# Nanobody variants against a Cytophagales restriction endonuclease

Target, a restriction endonuclease from Cytophagales (possibly a single domain): MLAETRSKISYEDVLANVIENIKKQGYENIRADLSDYEAPHQLTGKTNDINFTPDVTAEKNEGKAYFEISTKMDQPNELINKWKLLEMLAQMKNGKFQIFVPHGHMKFTQELIKDHNINAELVKL

Starting nanobody: QLQLVESGGGLVQAGGSMRLSCAASRNIVNYLMGWHRQAPGKQRELVAKIEGGSPDYADSVKGRFTISRDNTKNTVYLQMNSLKVEDTAVYYCAASYESKYSLYWGQGTQVTVSS

Backbone model:
Amino acid sequence: MLAETRSKISYEDVLANVIENIKKQGYENIRADLSDYEAPHQLTGKTNDINFTPDVTAEKNEGKAYFEISTKMDQPNELINKWKLLEMLAQMKNGKFQIFVPHGHMKFTQELIKDHNINAELVKL
Amino acid sequence: QLQLVESGGGLVQAGGSMRLSCAASRNIVNYLMGWHRQAPGKQRELVAKIEGGSPDYADSVKGRFTISRDNTKNTVYLQMNSLKVEDTAVYYCAASYESKYSLYWGQGTQVTVSS
């Protein structure tokens, strides 16, 4: 029986796990789209006139950090652009960019960052 | 909108020098300015950044590259000395407003270091 392997993982459940993980890393001033948190600030990529909101943002030692959740999708072009923006912004602000990968999504994520030369630390959930 | 235009790239012999310029379409006094580079098949990397008068450099270029800014000309410079073949890349100027979550970058200028 595969009942437990069929359970759906909600975005909010994954987000809560990300928040728990980054708290253990020592991050504070956490922003996320959950009821107990302020929403993350919208980011603007002005070269392409596109706006992105990271899944989670936080602060540590005056540095800014950006955290993303990677789940499989058919058309990842906007996600790729978002991640390239977050990579550059983290570098400019002495911060971190991490991609959290839920169970079953690692192959998709590894191929995506390799194919598009994205420099991000991957964190398994 | 802030627009950034890079210039000054080209072909240079290893050991040589080159200066890149980044012209901004408006005042940059309150912007964190930086240079990134990307070689073919490689990840884009930050080379240098300057906030106010405080520069910071990637380890791979420390002592060889100098970032500076002229706020009266809305221009940022990257002086590159003792160039190596591995410095070959497209160089991008980038800007972020200190209190906002925006990032601007230009179209890039090619630097090719031949041995």
């Amino acid at each position: 029986m595969l009942a437990e392997t069929r359970s759906k993982i909600s975005y909010e459940d994954v987000l809560a796990n990300v928040i728990e993980n980054i708290k253990k890393q020592g991050y504070e001033n956490i922003r996320a789209d959950l009821s107990d948190y302020e929403a993350p600030h919208q980011l603007t990529g002005k070269t392409n006139d596109i706006n992105f909101t990271p899944d989670v943002t936080a602060e540590k030692n005056e540095g800014k950090a950006y955290f993303e959740i990677s789940t499989k999708m058919d058309q990842p072009n906007e996600l790729i652009n978002k991640w390239k923006l977050l990579e550059m912004l983290a570098q400019m602000k002495n911060g971190k960019f991490q991609i959290f990968v839920p169970h079953g999504h690692m192959k998709f994520t590894q191929e995506l960052i390799k194919d598009h030369n994205i420099n991000a630390e991957l964190v398994k959930l | 909108q802030l627009q950034l235009v890079e210039s000054g790239g080209g072909l240079v012999q290893a050991g040589g020098s080159m200066r890149l310029s980044c012209a901004a379409s408006r005042n940059i006094v309150n912007y964190l300015m930086g240079w990134h580079r990307q070689a073919p098949g490689k990840q884009r990397e930050l080379v240098a950044k300057i906030e106010g008068g405080s520069p910071d450099y990637a380890d791979s270029v420390k002592g060889r590259f100098t970032i500076s800014r002229d706020n009266t000309k809305n221009t940022v410079y990257l002086q590159m000395n003792s160039l190596k073949v591995e410095d070959t890349a497209v160089y991008y100027c980038a800007a972020s407003y200190e209190s906002k979550y925006s990032l601007y970058w230009g179209q890039g200028t090619q630097v090719t270091v031949s041995s």

The site comprised the target's strand L43–G45 with its flanking loops, a helical face from L85 to K93, and loop residues N94 and N117–N119. The nanobody's CDR3 paired with the strand through backbone hydrogen bonds, while framework residues and all three CDRs met the helix.

All structures and binding effects were computed, not measured experimentally. Numbering is sequential along each chain and follows no antibody scheme. Each step compared one nanobody substitution with the parent, the best design up to that point.

## Beside the helix and along the strand

Step 1, L32Y: predicted to be a worse binder. In CDR1, L32 had rested against target M92, whereas the tyrosine variant could not be placed reliably. A broad ring may have fitted this spot poorly, and leucine stayed.

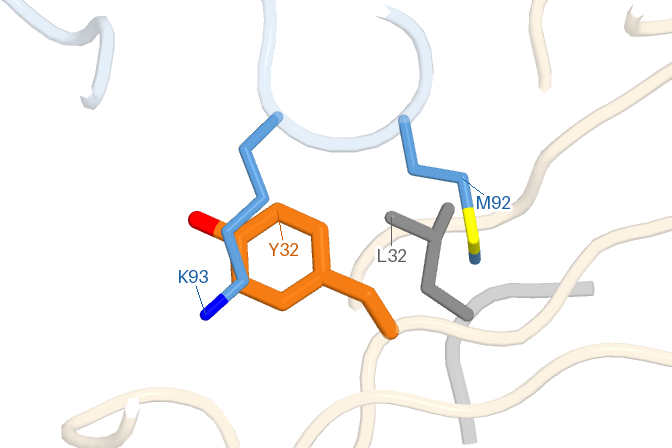
L32Y near target M92 and K93, with the old side chain gray, the new one orange and target residues blue. Here and below, any dashes link polar atoms that lie close in one sampled model; the text follows the consensus of the predictions, so the two can differ.

In step 2, with Y104Q present, predicted binding appeared greatly diminished. Y104 of CDR3 had lain against target K46, and the variant gave no dependable model. The ring probably offered the lysine's hydrocarbon stem a surface that glutamine lacked, and it was retained.

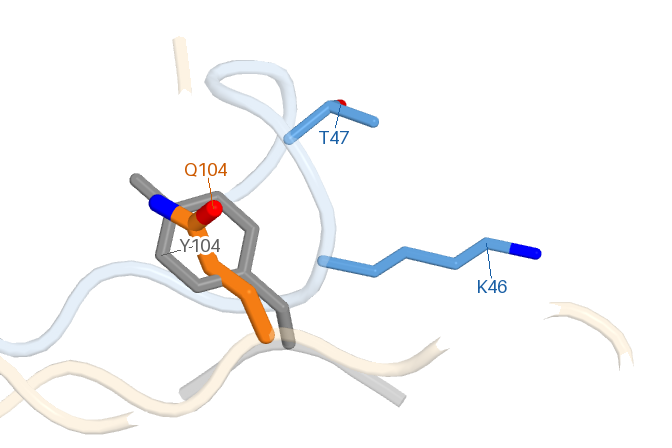
Y104Q beside target K46 and T47.

Step 3, L32F, was a predicted loss for binding. Replacing the leucine beside target M92 again left the pose uncertain. Since phenylalanine has no hydroxyl, aromatic size or shape was the likelier difficulty with both replacements. The parent was unchanged.

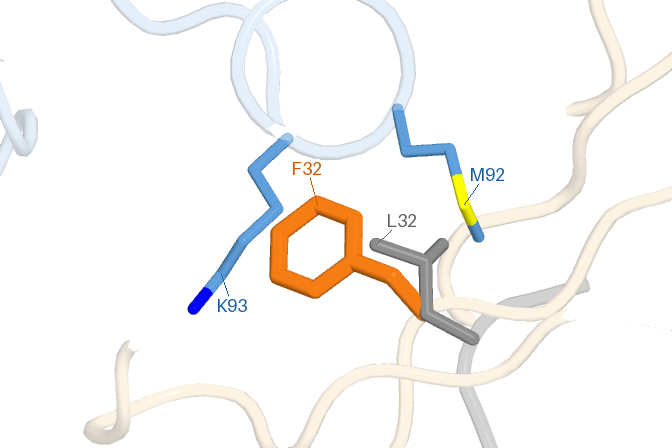
L32F near target M92 and K93.

Step 4, L103F: a better binder by prediction. This CDR3 residue kept its backbone hydrogen bonds to target T44 and K46 and its contact with M88, but exchanged L85 for L89. Reaching that nonpolar neighbor may have helped, although contacts also shifted elsewhere. The variant became the parent.

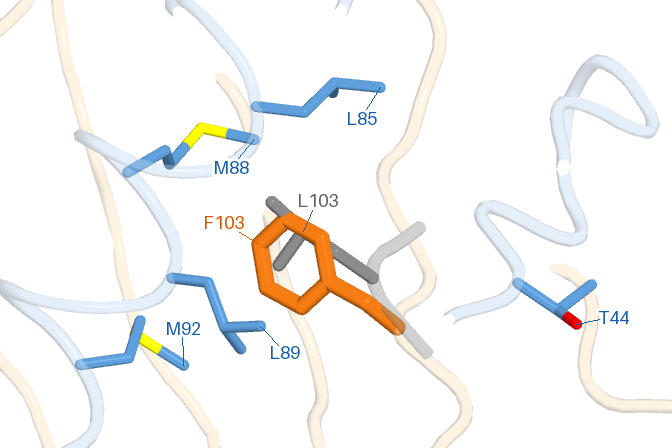
L103F among target T44, L85, M88, L89 and M92.

## The end of the helix and the CDR3 surface

With K49V in step 5, modelled binding appeared much weaker. K49 of CDR2 had hydrogen-bonded to target N94 and the backbone of M92. Valine's short, nonpolar side chain can do neither, which may explain why no convincing complex emerged. Lysine was kept.

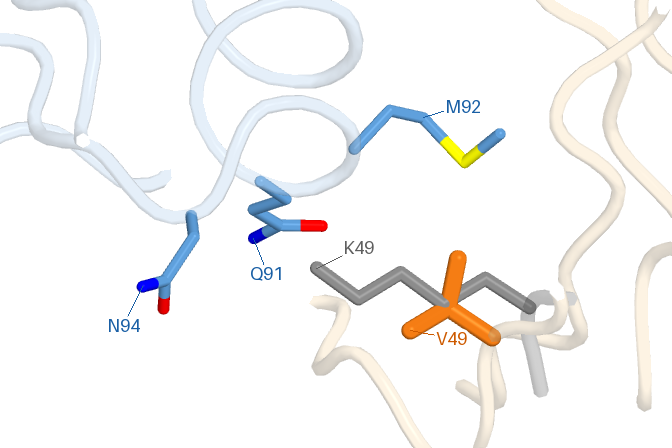
K49V near target Q91, M92 and N94.

Step 6, S102E, was a computed gain for binding and was carried forward. Both serine and glutamate lay against target K46. A negative charge near that lysine plausibly helped, although no salt bridge was seen.

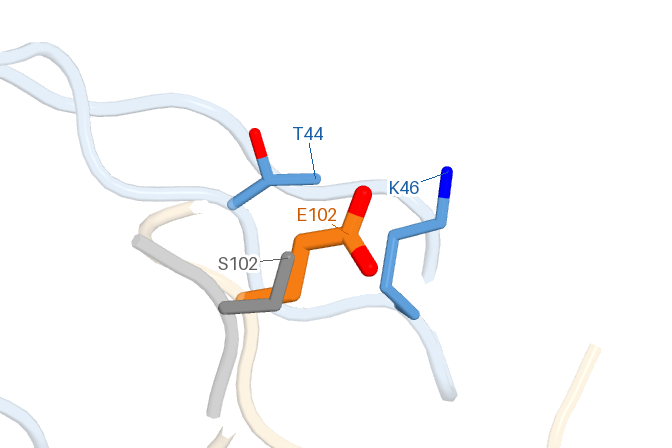
S102E beside target T44 and K46.

Step 7, S96Y: expected to be a far better binder. In CDR3, serine had hydrogen-bonded to target K93; tyrosine instead lay against both L89 and K93. Nanobody L46 and F103 also gained contact with target M92, while F103 lost packing against target T44, G45 and F52. Fuller coverage of the helix probably outweighed the losses, and Y96 joined the parent.

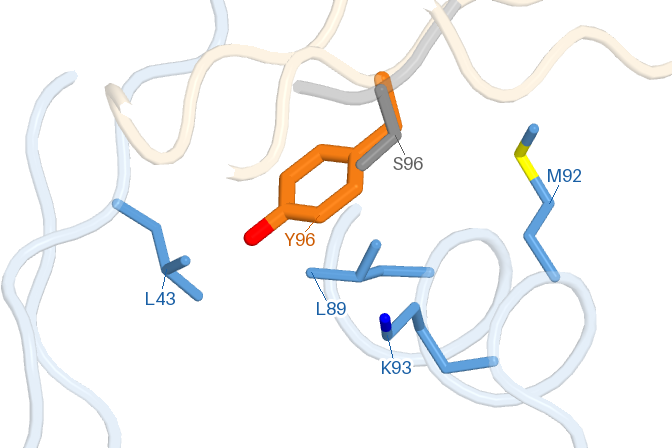
S96Y among target L43, L89, M92 and K93.

In the presence of Y101T, step 8, predicted binding appeared diminished. Threonine preserved the backbone pairing with target T44 and the contact with L43, and added a hydrogen bond to the backbone of Q42. That apparently did not make up for tyrosine's packing and hydrogen bond with target H41, so Y101 remained.

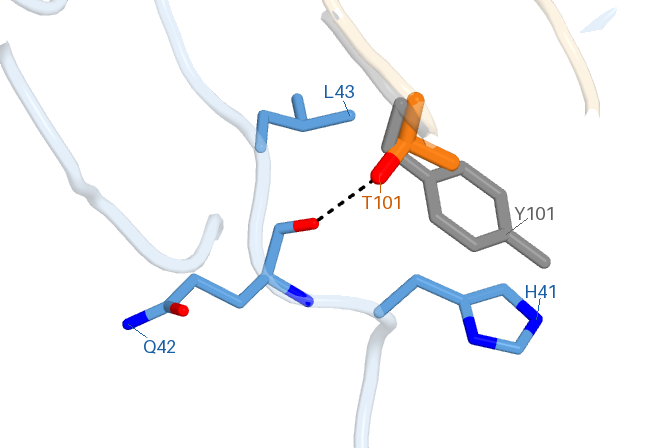
Y101T beside target H41, Q42 and L43.

Step 9, F103Y, was a large predicted loss and was dropped. The ring left target M88 and M92 for the L43–G45 strand and gained a hydrogen bond to the backbone of I50. Nanobody Q43 meanwhile lost its contacts with target I118 and N119. Accommodating the hydroxyl may have disturbed the wider interface.

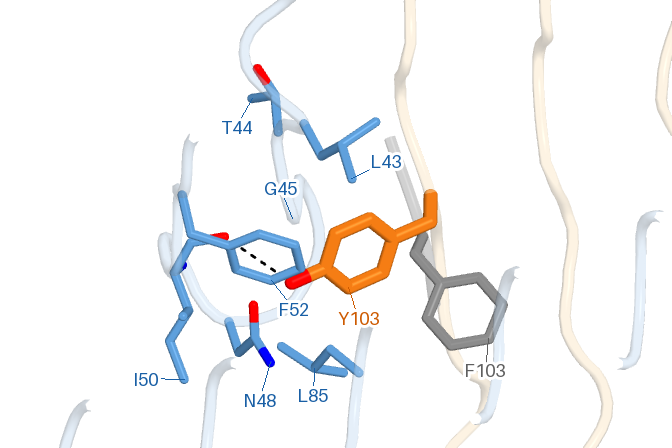
F103Y with target L43–G45, I50 and L85 among its neighbors.

Step 10, Y96R: computed to be a far worse binder. Tyrosine had covered target L89 and K93, but the arginine variant had no trustworthy placement. Removing the ring and bringing a positive charge near K93 could both have contributed. Tyrosine stayed.

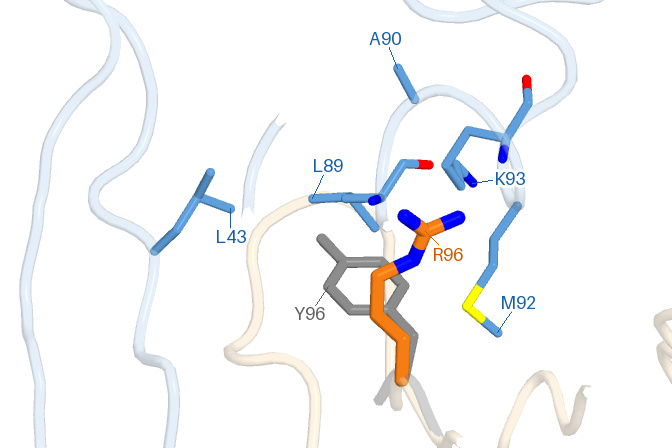
Y96R, overlaid on the parent's pose, near target L43, L89, M92 and K93.

## Around target M92, K93 and N94

With G34R in step 11, predicted binding appeared sharply reduced. This CDR1 glycine had only grazed target M92, and the variant could not be positioned with confidence. There may have been no room for a long, charged side chain, and glycine was retained.

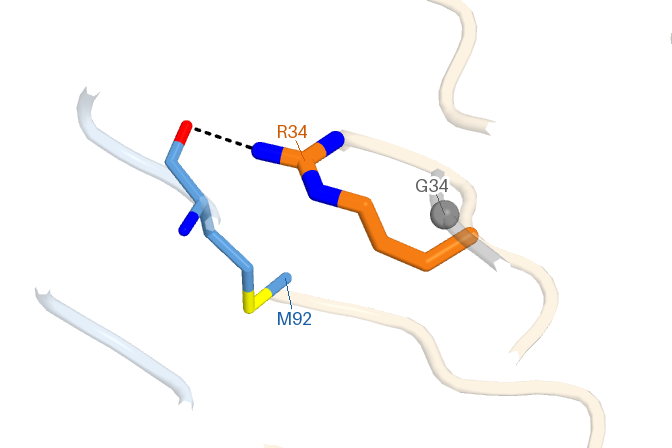
G34R beside target M92.

Step 12, D56T, was predicted to be roughly binding-neutral. In CDR2, aspartate had made only glancing contact with target N94, and threonine made no consistent contact. The position seemed peripheral, and the parent was left as it was.

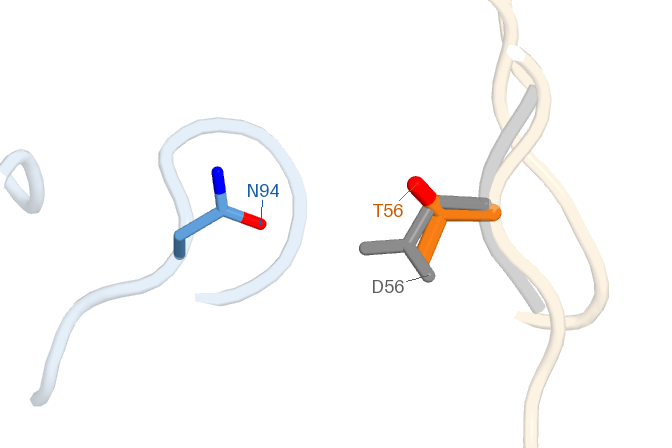
D56T near target N94.

Step 13, E98D: modelled as a worse binder. Both acids formed a salt bridge from CDR3 to target K93, but with aspartate, nanobody L46 and F103 lost contact with target M92. The shorter side chain may have held its bridge at the cost of rearranged packing nearby. Glutamate was kept.

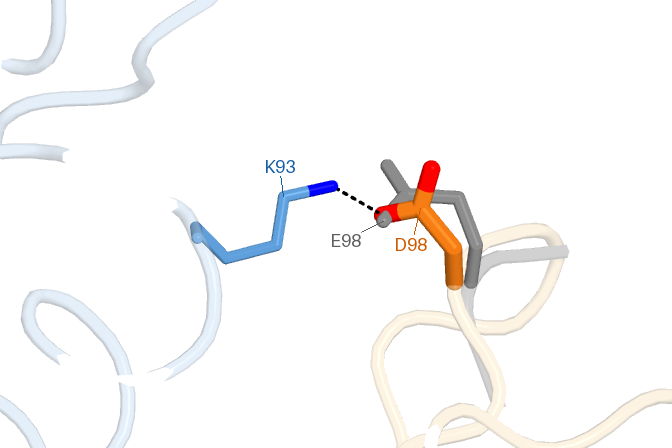
E98D beside target K93.

## The target's K46 loop and helical face

In the presence of Y104L, step 14, computed binding appeared weaker. Leucine still touched target K46 and also reached T47, so the contacts alone did not explain the loss, although nanobody W105 parted from target G45. Together with Y104Q, this suggested a preference for the ring, which stayed.

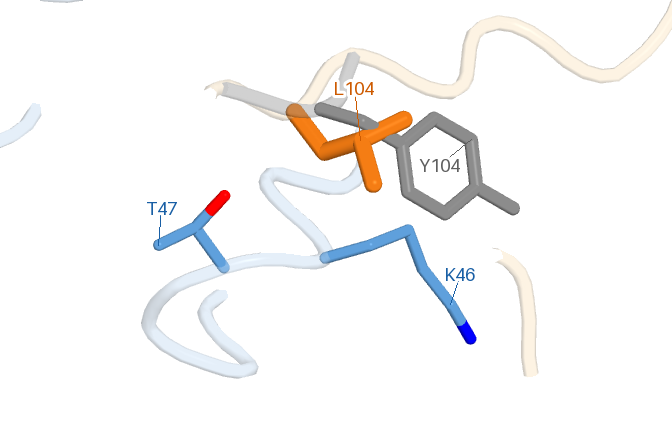
Y104L beside target K46 and T47.

Step 15, F103L, was a predicted gain for binding and was adopted. Leucine kept the backbone bonds to target T44 and K46 and the packing against L85 and M88, giving up M92. The contacts did not readily explain this reversal of step 4, but the parent had since acquired E102 and Y96. With Y96 covering target L89, the larger residue at 103 may no longer have been useful.

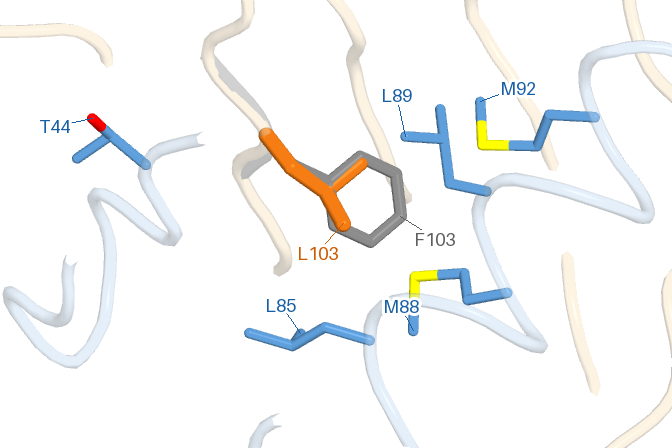
F103L among target T44, L85, M88, L89 and M92.

Step 16, K49F: predicted to be a far worse binder. Lysine had lain against target M92 and hydrogen-bonded to N94, whereas the variant yielded no reliable pose. As with valine, the missing amino group was a plausible cause, and lysine remained.

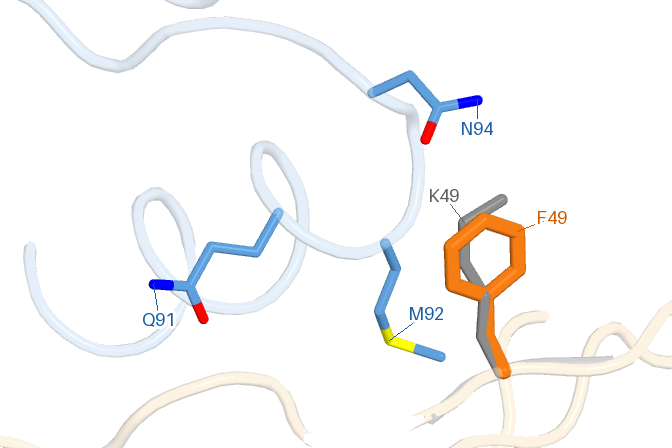
K49F, overlaid on the parent's pose, near target Q91, M92 and N94.

## The interface as a whole

The best design differed from the start by S96Y and S102E. Its predicted binding was far better, and its interface was modelled with confidence.

Final nanobody: QLQLVESGGGLVQAGGSMRLSCAASRNIVNYLMGWHRQAPGKQRELVAKIEGGSPDYADSVKGRFTISRDNTKNTVYLQMNSLKVEDTAVYYCAAYYESKYELYWGQGTQVTVSS

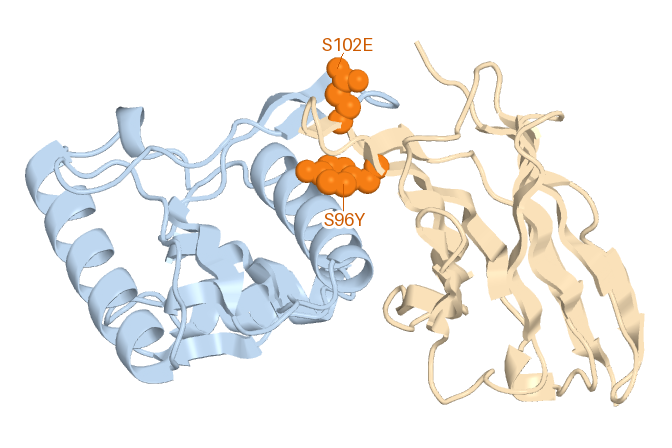
The final complex, with the target pale blue, the nanobody pale orange and the side chains that differ from the start as orange spheres.

Along the strand, the predictions favored a CDR3 whose backbone at 101 and 103 paired with target T44 and K46. They preferred tyrosine at 101 against target H41, and an acid at 102 and tyrosine at 104 beside target K46.

On the helix, they favored tyrosine at 96 over target L89 and K93, the longer acid at 98 for K93, leucine at 32 against M92, and a hydrogen-bonding lysine at 49 for N94. Position 103 suited a nonpolar side chain, with leucine preferred once Y96 and E102 were present. Nanobody framework residues, including H36, Q43, R44, L46 and W105, also made contacts but were not varied.

The predictions argued against aromatic rings at 32, arginine at 34 or 96, nonpolar replacements at 49, a shorter acid at 98, tyrosine at 103, and removing the rings at 101 and 104.